# Substitutions in a minibinder against a Bacteroidia nucleotidyltransferase domain-containing protein

The target was a nucleotidyltransferase domain-containing protein from Bacteroidia.

Target sequence: MTKRENILSLVKNRIKEIDPDSRILLFGSRARGESHPDSDWDFLILSNRTVDRDFQNRIYDTLFEAELETDEVLTGVVQNLTIWDDLKMTSFYQNVLQEGIEC

Starting binder sequence: MDFRITERLKIYIRQAEYMLEAGGLSERQARGVARTKAEMEDLLARGDSPGQAETFARLVRRLRAQREEFKAALRRAAQ

In silico complex, binder last:
């Protein structure tokens, strides 16, 4: 498997352990194919759950543990699906819609 | 309302907390991480402001160096 396939699989599997119904999308320069070796891996995690502090921290810790294992920089935005749908008119939403890669 | 800086600050503040809770850093290193965390919290609280992106970039570079110190501490503990 490529580094990209390894990173995406690792992140997907770890996040799914916390929230099996979540959707995980890669966005940003890694998704656009415009990345440098030092570019961040930017993830959007969409959940049907209430996104409270404990849930956010579990996701953040999981991504940080993956960073420690891989020496990559992995960031994640955690958002409730209903709130995410309300953002559809924003440029961020449209960029993710156009270029995001579901994991 | 720079969504990406705001969300990244929350992530990095949590990473600083993680490193402080895990142990393994020297007292000097831990104080440095705590200071970085506090500065990121201050930046998050101020919100959209002049120099926000520059301050954020400086704090991120500092946190990344501190993450390398933390990784080194983990490797020593594993030997």
């Amino acid at each position: 498997m490529t580094k990209r396939e390894n990173i995406l699989s690792l992140v997907k599997n770890r996040i799914k352990e916390i929230d099996p119904d979540s959707r995980i999308l890669l966005f940003g320069s890694r998704a656009r194919g415009e990345s440098h070796p030092d570019s961040d891996w930017d993830f959007l995690i969409l959940s049907n759950r209430t996104v409270d502090r404990d849930f956010q921290n579990r996701i953040y810790d999981t991504l940080f543990e993956a960073e420690l294992e891989t020496d990559e920089v992995l960031t994640g935005v955690v958002q409730n699906l209903t709130i995410w749908d309300d953002l559809k008119m924003t440029s961020f939403y449209q960029n993710v819609l156009q270029e995001g890669i579901e994991c | 309302m720079d969504f990406r800086i705001t969300e990244r600050l929350k992530i990095y503040i949590r990473q600083a907390e993680y490193m402080l809770e895990a142990g393994g850093l020297s007292e000097r290193q831990a104080r440095g991480v705590a200071r970085t965390k506090a500065e990121m919290e201050d930046l998050l609280a101020r919100g959209d402001s002049p120099g926000q992106a520059e301050t954020f970039a400086r704090l991120v570079r500092r946190l990344r160096a501190q993450r390398e110190e933390f990784k080194a501490a983990l490797r020593r503990a594993a030997q």

All structures and outcomes reflect how a structure prediction model viewed the interface, and none was measured experimentally.

## E17W

Glu17, in the binder's first helix, had no persistent target contact. Its replacement with tryptophan was predicted to be neutral, and the starting design was retained. Trp17 found no steady partner either, while binder Ile11 lost contact with target Thr75. A large aromatic ring probably had little within reach here.

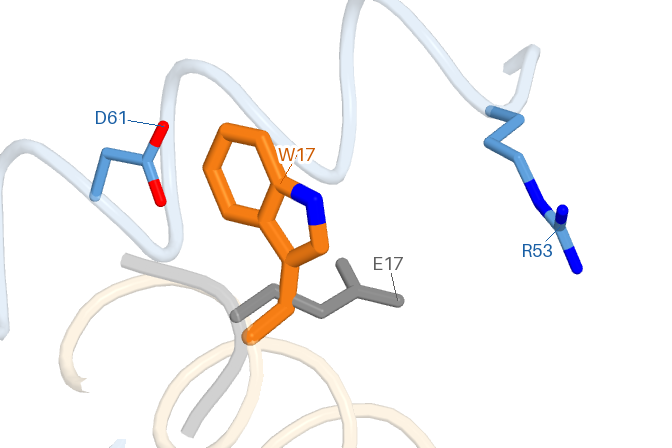
E17W near target Arg53 and Asp61, with the old side chain in gray, the new one in orange and target residues in blue. The close-ups each come from a single predicted structure, whose polar contacts are dashed; a bond that most other predictions lack is treated as absent in the text.

## R67E

Binder Arg67, in helix 3, lay against target Phe64 and formed a salt bridge with target Glu67. Reversing its charge was predicted to be strongly deleterious, and the substitution was discarded. The binder could no longer be placed on the target with confidence, so no new contacts could be assigned. A likely cause was repulsion between the introduced glutamate and the target's own.

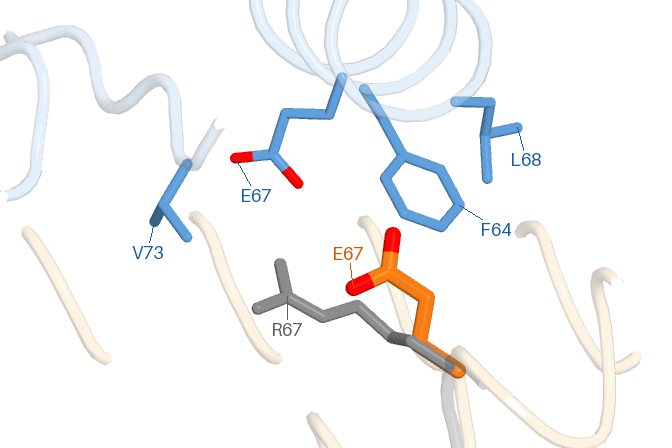
R67E superimposed on the earlier design's pose, with target Phe64, Glu67, Leu68 and Val73.

## R4L

Leucine replaced Arg4, which sat near the start of binder helix 1 without consistently touching the target. The change was predicted to be beneficial and gave the best design so far. Leu4 nestled against target Phe27 and Phe92, and binder Phe3 gained contact with target Leu87, although binder Arg8 lost its salt bridge to target Asp40. Covering the aromatic patch with a nonpolar side chain probably outweighed that loss.

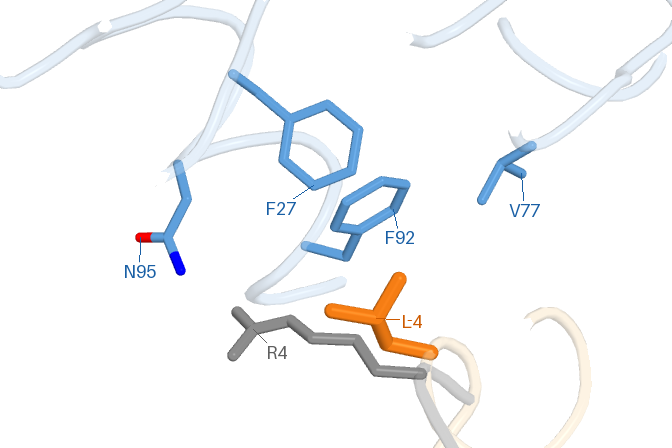
R4L with target Phe27, Val77, Phe92 and Asn95.

## Q15V

In the design carrying Leu4, Gln15 of helix 1 touched target Phe64. Valine at this position was predicted to be neutral and was not kept. Val15 met the same ring, suggesting that this contact did not require the glutamine amide.

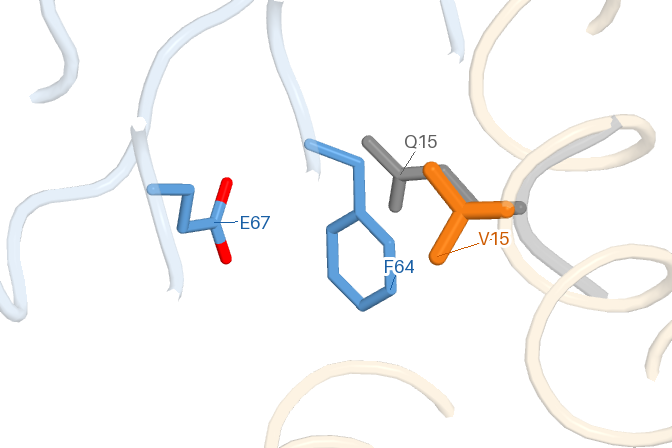
Q15V beside target Phe64 and Glu67.

## Q15W

The same glutamine, adjoining target Phe64, was next changed to tryptophan. The prediction was again neutral, so Gln15 stayed. Trp15 contacted target Tyr60, Leu63, Phe64, Glu67, Leu74 and Thr75 and hydrogen-bonded to the Tyr60 backbone, while binder Arg67 added packing against target Glu67. The contacts did not explain why this broader footprint brought no advantage.

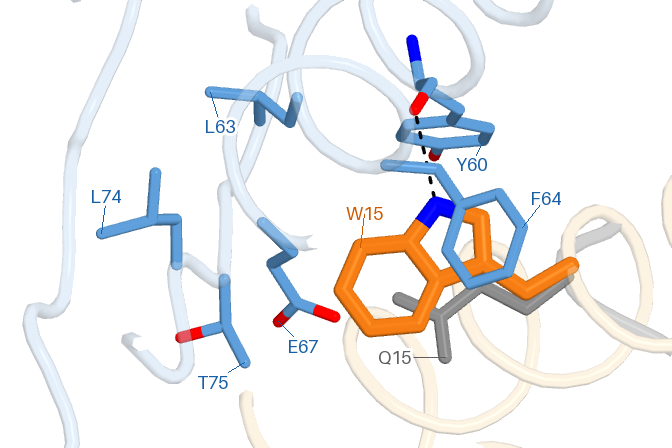
Q15W among target Tyr60, Leu63, Phe64, Glu67, Leu74 and Thr75.

## R67K

Lysine was substituted for binder Arg67, the helix 3 residue that touched target Phe64 and paired with target Glu67. This was predicted to be beneficial, and the design carrying both R4L and R67K became the best so far. Lys67 preserved both interactions, so the gain involved no new partner. Its smaller charged group may have fitted the site more comfortably.

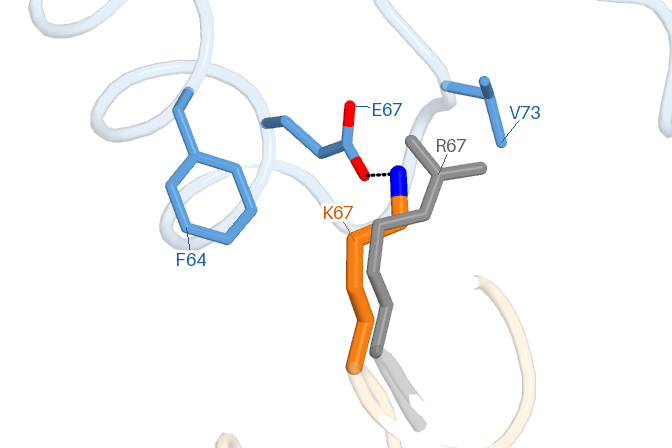
R67K with target Phe64, Glu67 and Val73.

## R8A

Arg8 in binder helix 1 still formed a salt bridge with Asp42, on a target strand. Truncation to alanine was predicted to be neutral and was not carried forward. Ala8 had no lasting contact with the target. The bridge apparently contributed little, as can happen when water competes for both charges.

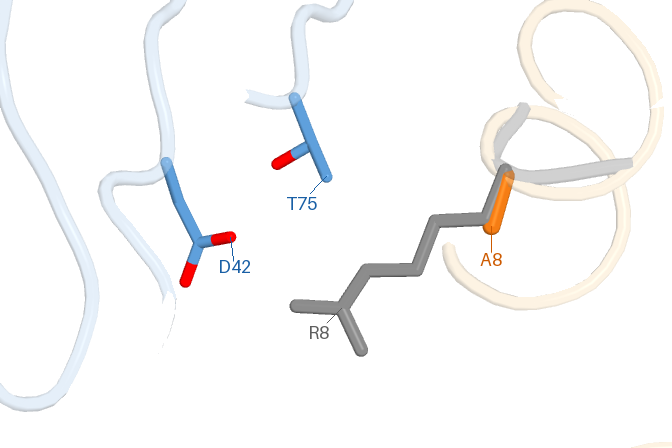
R8A near target Asp42 and Thr75.

## K10F

Binder Lys10, which leaned on target Tyr60 from helix 1, was changed to phenylalanine. With the effect predicted to be neutral, lysine was retained. Phe10 also rested on Tyr60, where an aromatic ring seemingly offered no more than the hydrocarbon portion of lysine.

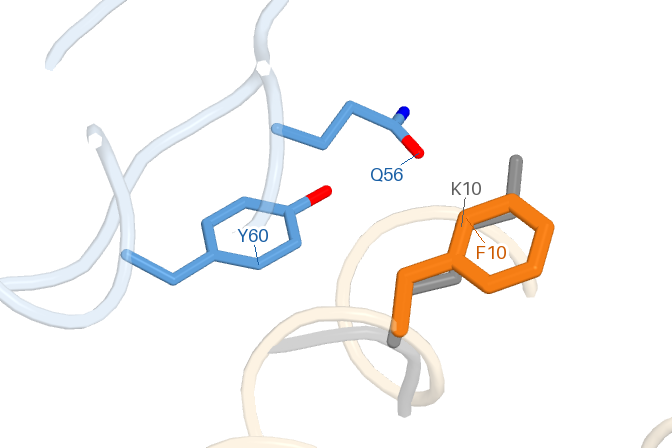
K10F beside target Gln56 and Tyr60.

## R64A

Alanine replaced binder Arg64, a helix 3 residue that formed a salt bridge with Asp40 in a target loop. The substitution was predicted to be neutral and was set aside. Ala64 did not engage the target, which suggested that this ion pair was also dispensable.

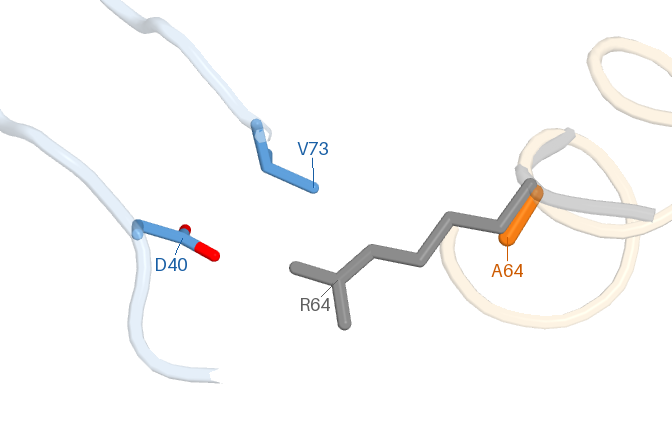
R64A near target Asp40 and Val73.

## K10I

Binder Lys10, in contact with target Tyr60, was exchanged for isoleucine. A neutral prediction left the best design so far unchanged. Ile10 only grazed target Gln56 and Tyr60, and binder Arg14 lost its own contact with Tyr60. Together with K10F, this implied that close packing from position 10 mattered little.

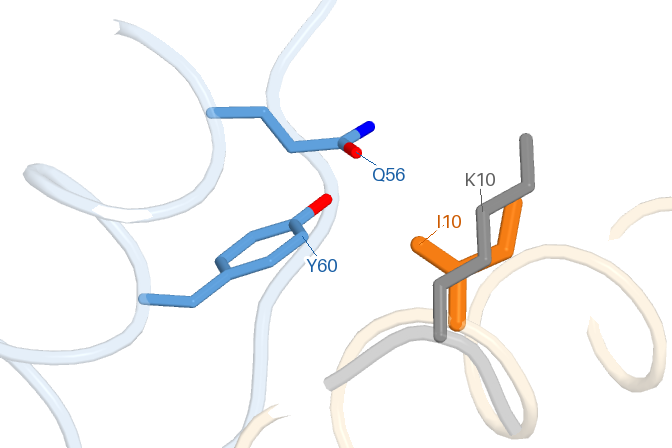
K10I beside target Gln56 and Tyr60.

## A30R

Ala30, in binder helix 2, made no regular contact with the target. Arginine here was predicted to be neutral and was not adopted. Arg30 likewise had no target partner, probably because it lay too far away for its charge to reach the acidic residues of the site.

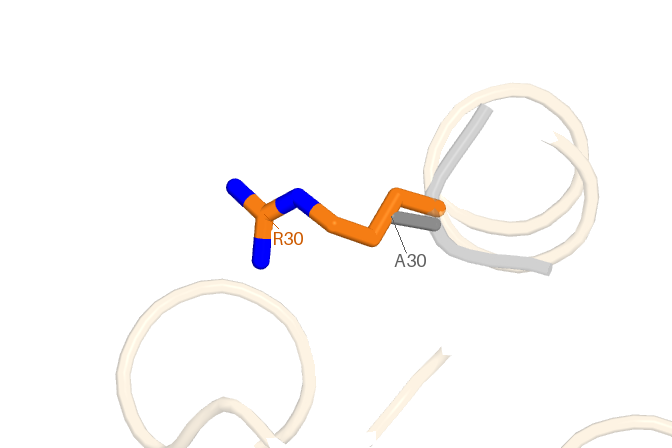
A30R, with no target residue close enough to be drawn.

## K67M

Methionine took the place of binder Lys67, which lay along target Phe64 and formed a salt bridge with target Glu67. This design was predicted to be deleterious relative to the best so far, and lysine stayed. Met67 kept the Phe64 contact but, being uncharged, lost the bridge. The series pointed to a preference for positive charge here: lysine and arginine could pair with the target glutamate, methionine could not, and glutamate would be expected to repel it.

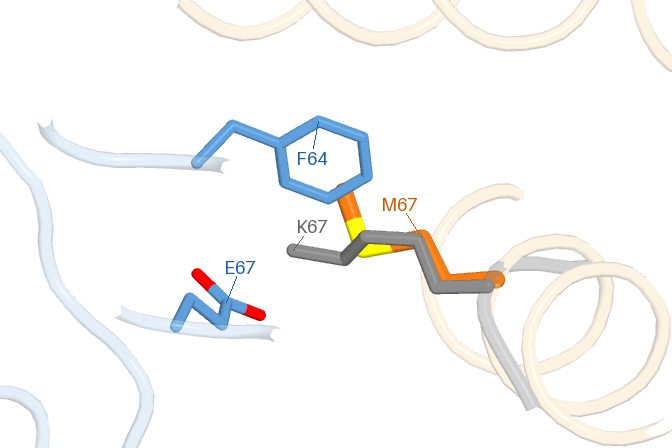
K67M with target Phe64 and Glu67.

## I11L

Ile11 in binder helix 1 touched target Tyr60 and Thr75. Its isomer leucine was predicted to be neutral and was not retained. Leu11 kept both partners and also reached target Gly76; meanwhile, binder Arg8 gained contact with target Thr75 and binder Tyr12 lost it. The site appeared to accept either branching pattern in a nonpolar side chain of this size.

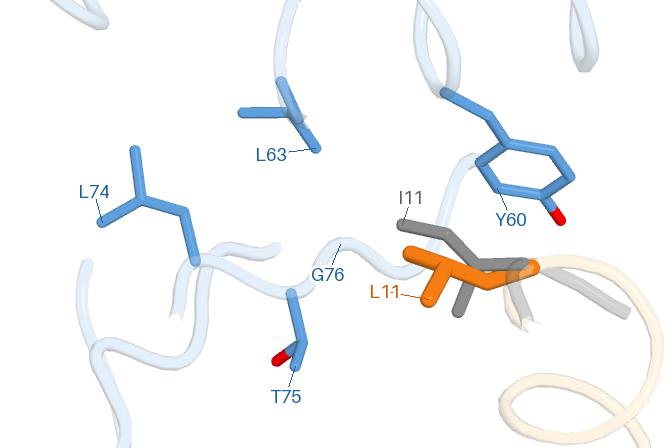
I11L among target Tyr60, Leu63, Leu74, Thr75 and Gly76.

## R8N

Asparagine was introduced in place of binder Arg8, the salt-bridge partner of target Asp42. The predicted effect was neutral, and arginine remained. Asn8 merely brushed target Thr75. Binder Ile11 and Tyr12 both lost contact with that threonine, while Ile11 picked up target Gly76. As with alanine, the Asp42 bridge seemed unnecessary.

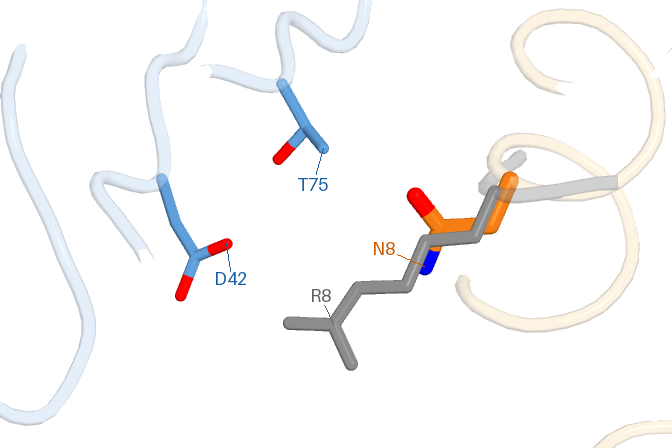
R8N near target Asp42 and Thr75.

## E7Q

Glu7 of binder helix 1 rested against Val77 on a target strand. Conversion to glutamine was predicted to be neutral and was not taken further. Gln7 held the same contact, which probably depended on the shape the two side chains share more than on charge.

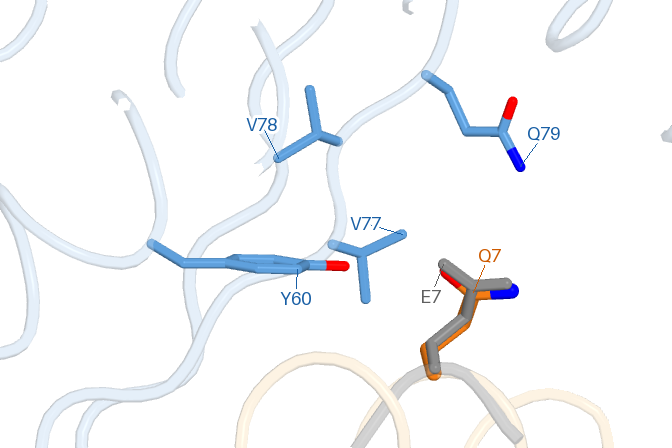
E7Q with target Tyr60, Val77, Val78 and Gln79.

## Y12F

This substitution removed the hydroxyl from binder Tyr12, a helix 1 residue touching target Thr75. It was predicted to be neutral, leaving tyrosine in place. Phe12 still met Thr75, so the ring alone appeared sufficient for that contact.

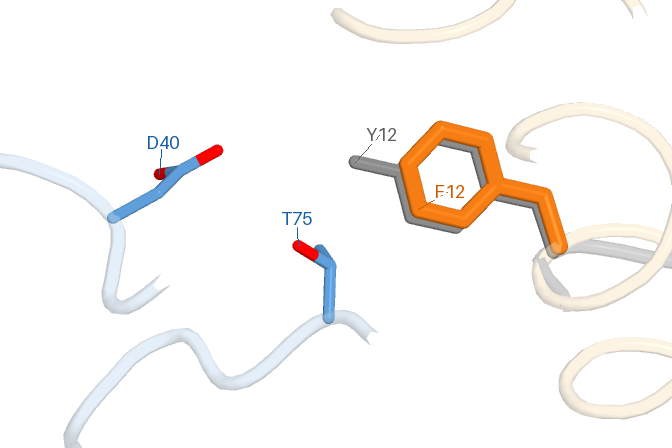
Y12F near target Asp40 and Thr75.

## R8L

Binder Arg8, paired with target Asp42, was changed to leucine. This too was predicted to be neutral and was not kept. Leu8 made only glancing contact with target Thr75; binder Ile11 and Tyr12 lost their contacts with that residue, and Ile11 gained one with target Val77. Unlike position 4, position 8 apparently offered leucine no substantial nonpolar surface to cover.

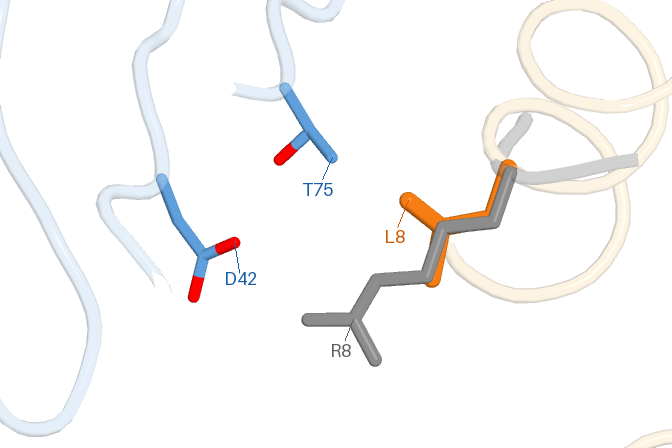
R8L near target Asp42 and Thr75.

## R64E

Glutamate replaced binder Arg64, reversing the charge that paired with target Asp40. The reversal was predicted to be neutral, and Arg64 was retained. Glu64 made no sustained target contact. It may have avoided repulsion by facing solvent, consistent with the tolerance of alanine at this position.

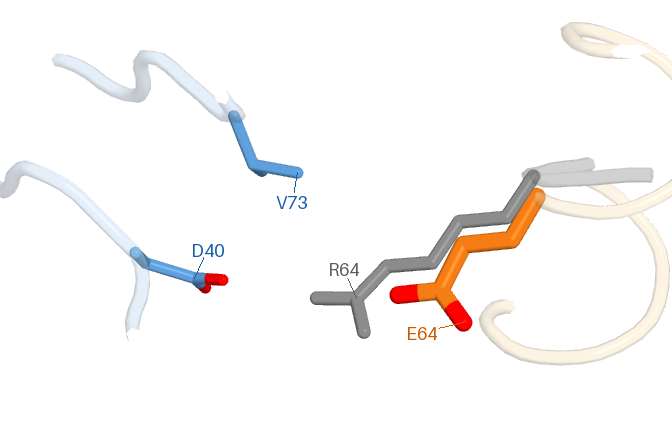
R64E near target Asp40 and Val73.

## R4L with R67K

The best design overall carried R4L and R67K. Together they were predicted to be strongly beneficial relative to the starting design, and the interface was modelled with confidence.

Final binder sequence: MDFLITERLKIYIRQAEYMLEAGGLSERQARGVARTKAEMEDLLARGDSPGQAETFARLVRRLRAQKEEFKAALRRAAQ

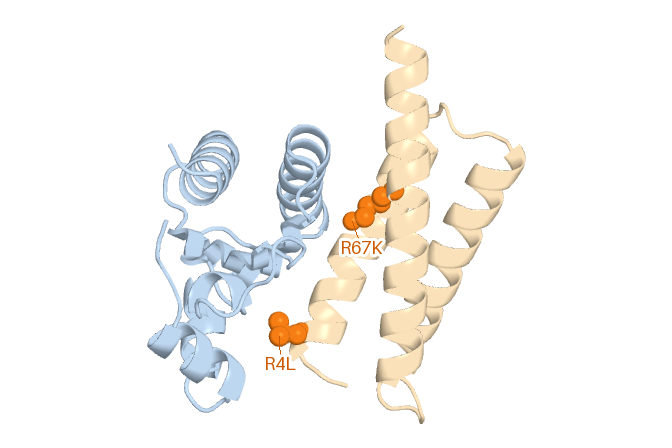
The final complex, with the target in pale blue, the binder in pale orange and the side chains introduced by R4L and R67K as orange spheres.

In the final model, binder helices 1 and 3 carried the interface. On helix 1, Phe3, Leu4 and Glu7 covered the nonpolar patch of target Phe27, Val77 and Phe92, while binder Lys10, Ile11 and Tyr12 lay over target Tyr60 and Thr75. Binder Arg14 touched target Asn57 and Tyr60 and formed a salt bridge with target Asp61. Binder Gln15, Tyr18 and Met19 gathered around target Phe64, with Tyr18 also hydrogen-bonding to target Glu65. On helix 3, Lys67, Phe70, Lys71 and Leu74 covered target Phe64 and Leu68, and the lysines paired with target Glu67 and Asp71, respectively. Binder positions 3, 14, 18, 19, 70, 71 and 74 were never varied, so their importance was inferred from contacts alone.

The predictions favored a nonpolar side chain such as leucine at binder position 4 and a positive charge at position 67, with lysine preferred to arginine. They disfavored removing that charge and, especially, reversing it. Position 11 accepted either isoleucine or leucine, and positions 7, 10, 12 and 15 tolerated the alternatives tried. The salt bridges from positions 8 and 64 were individually expendable, and neither extra bulk at position 15 nor substitutions at the noncontacting positions 17 and 30 offered a predicted gain. Overall, the predictions favored a binder that covered target Phe27 and Phe92 with nonpolar side chains and laid a lysine across target Phe64 to reach Glu67.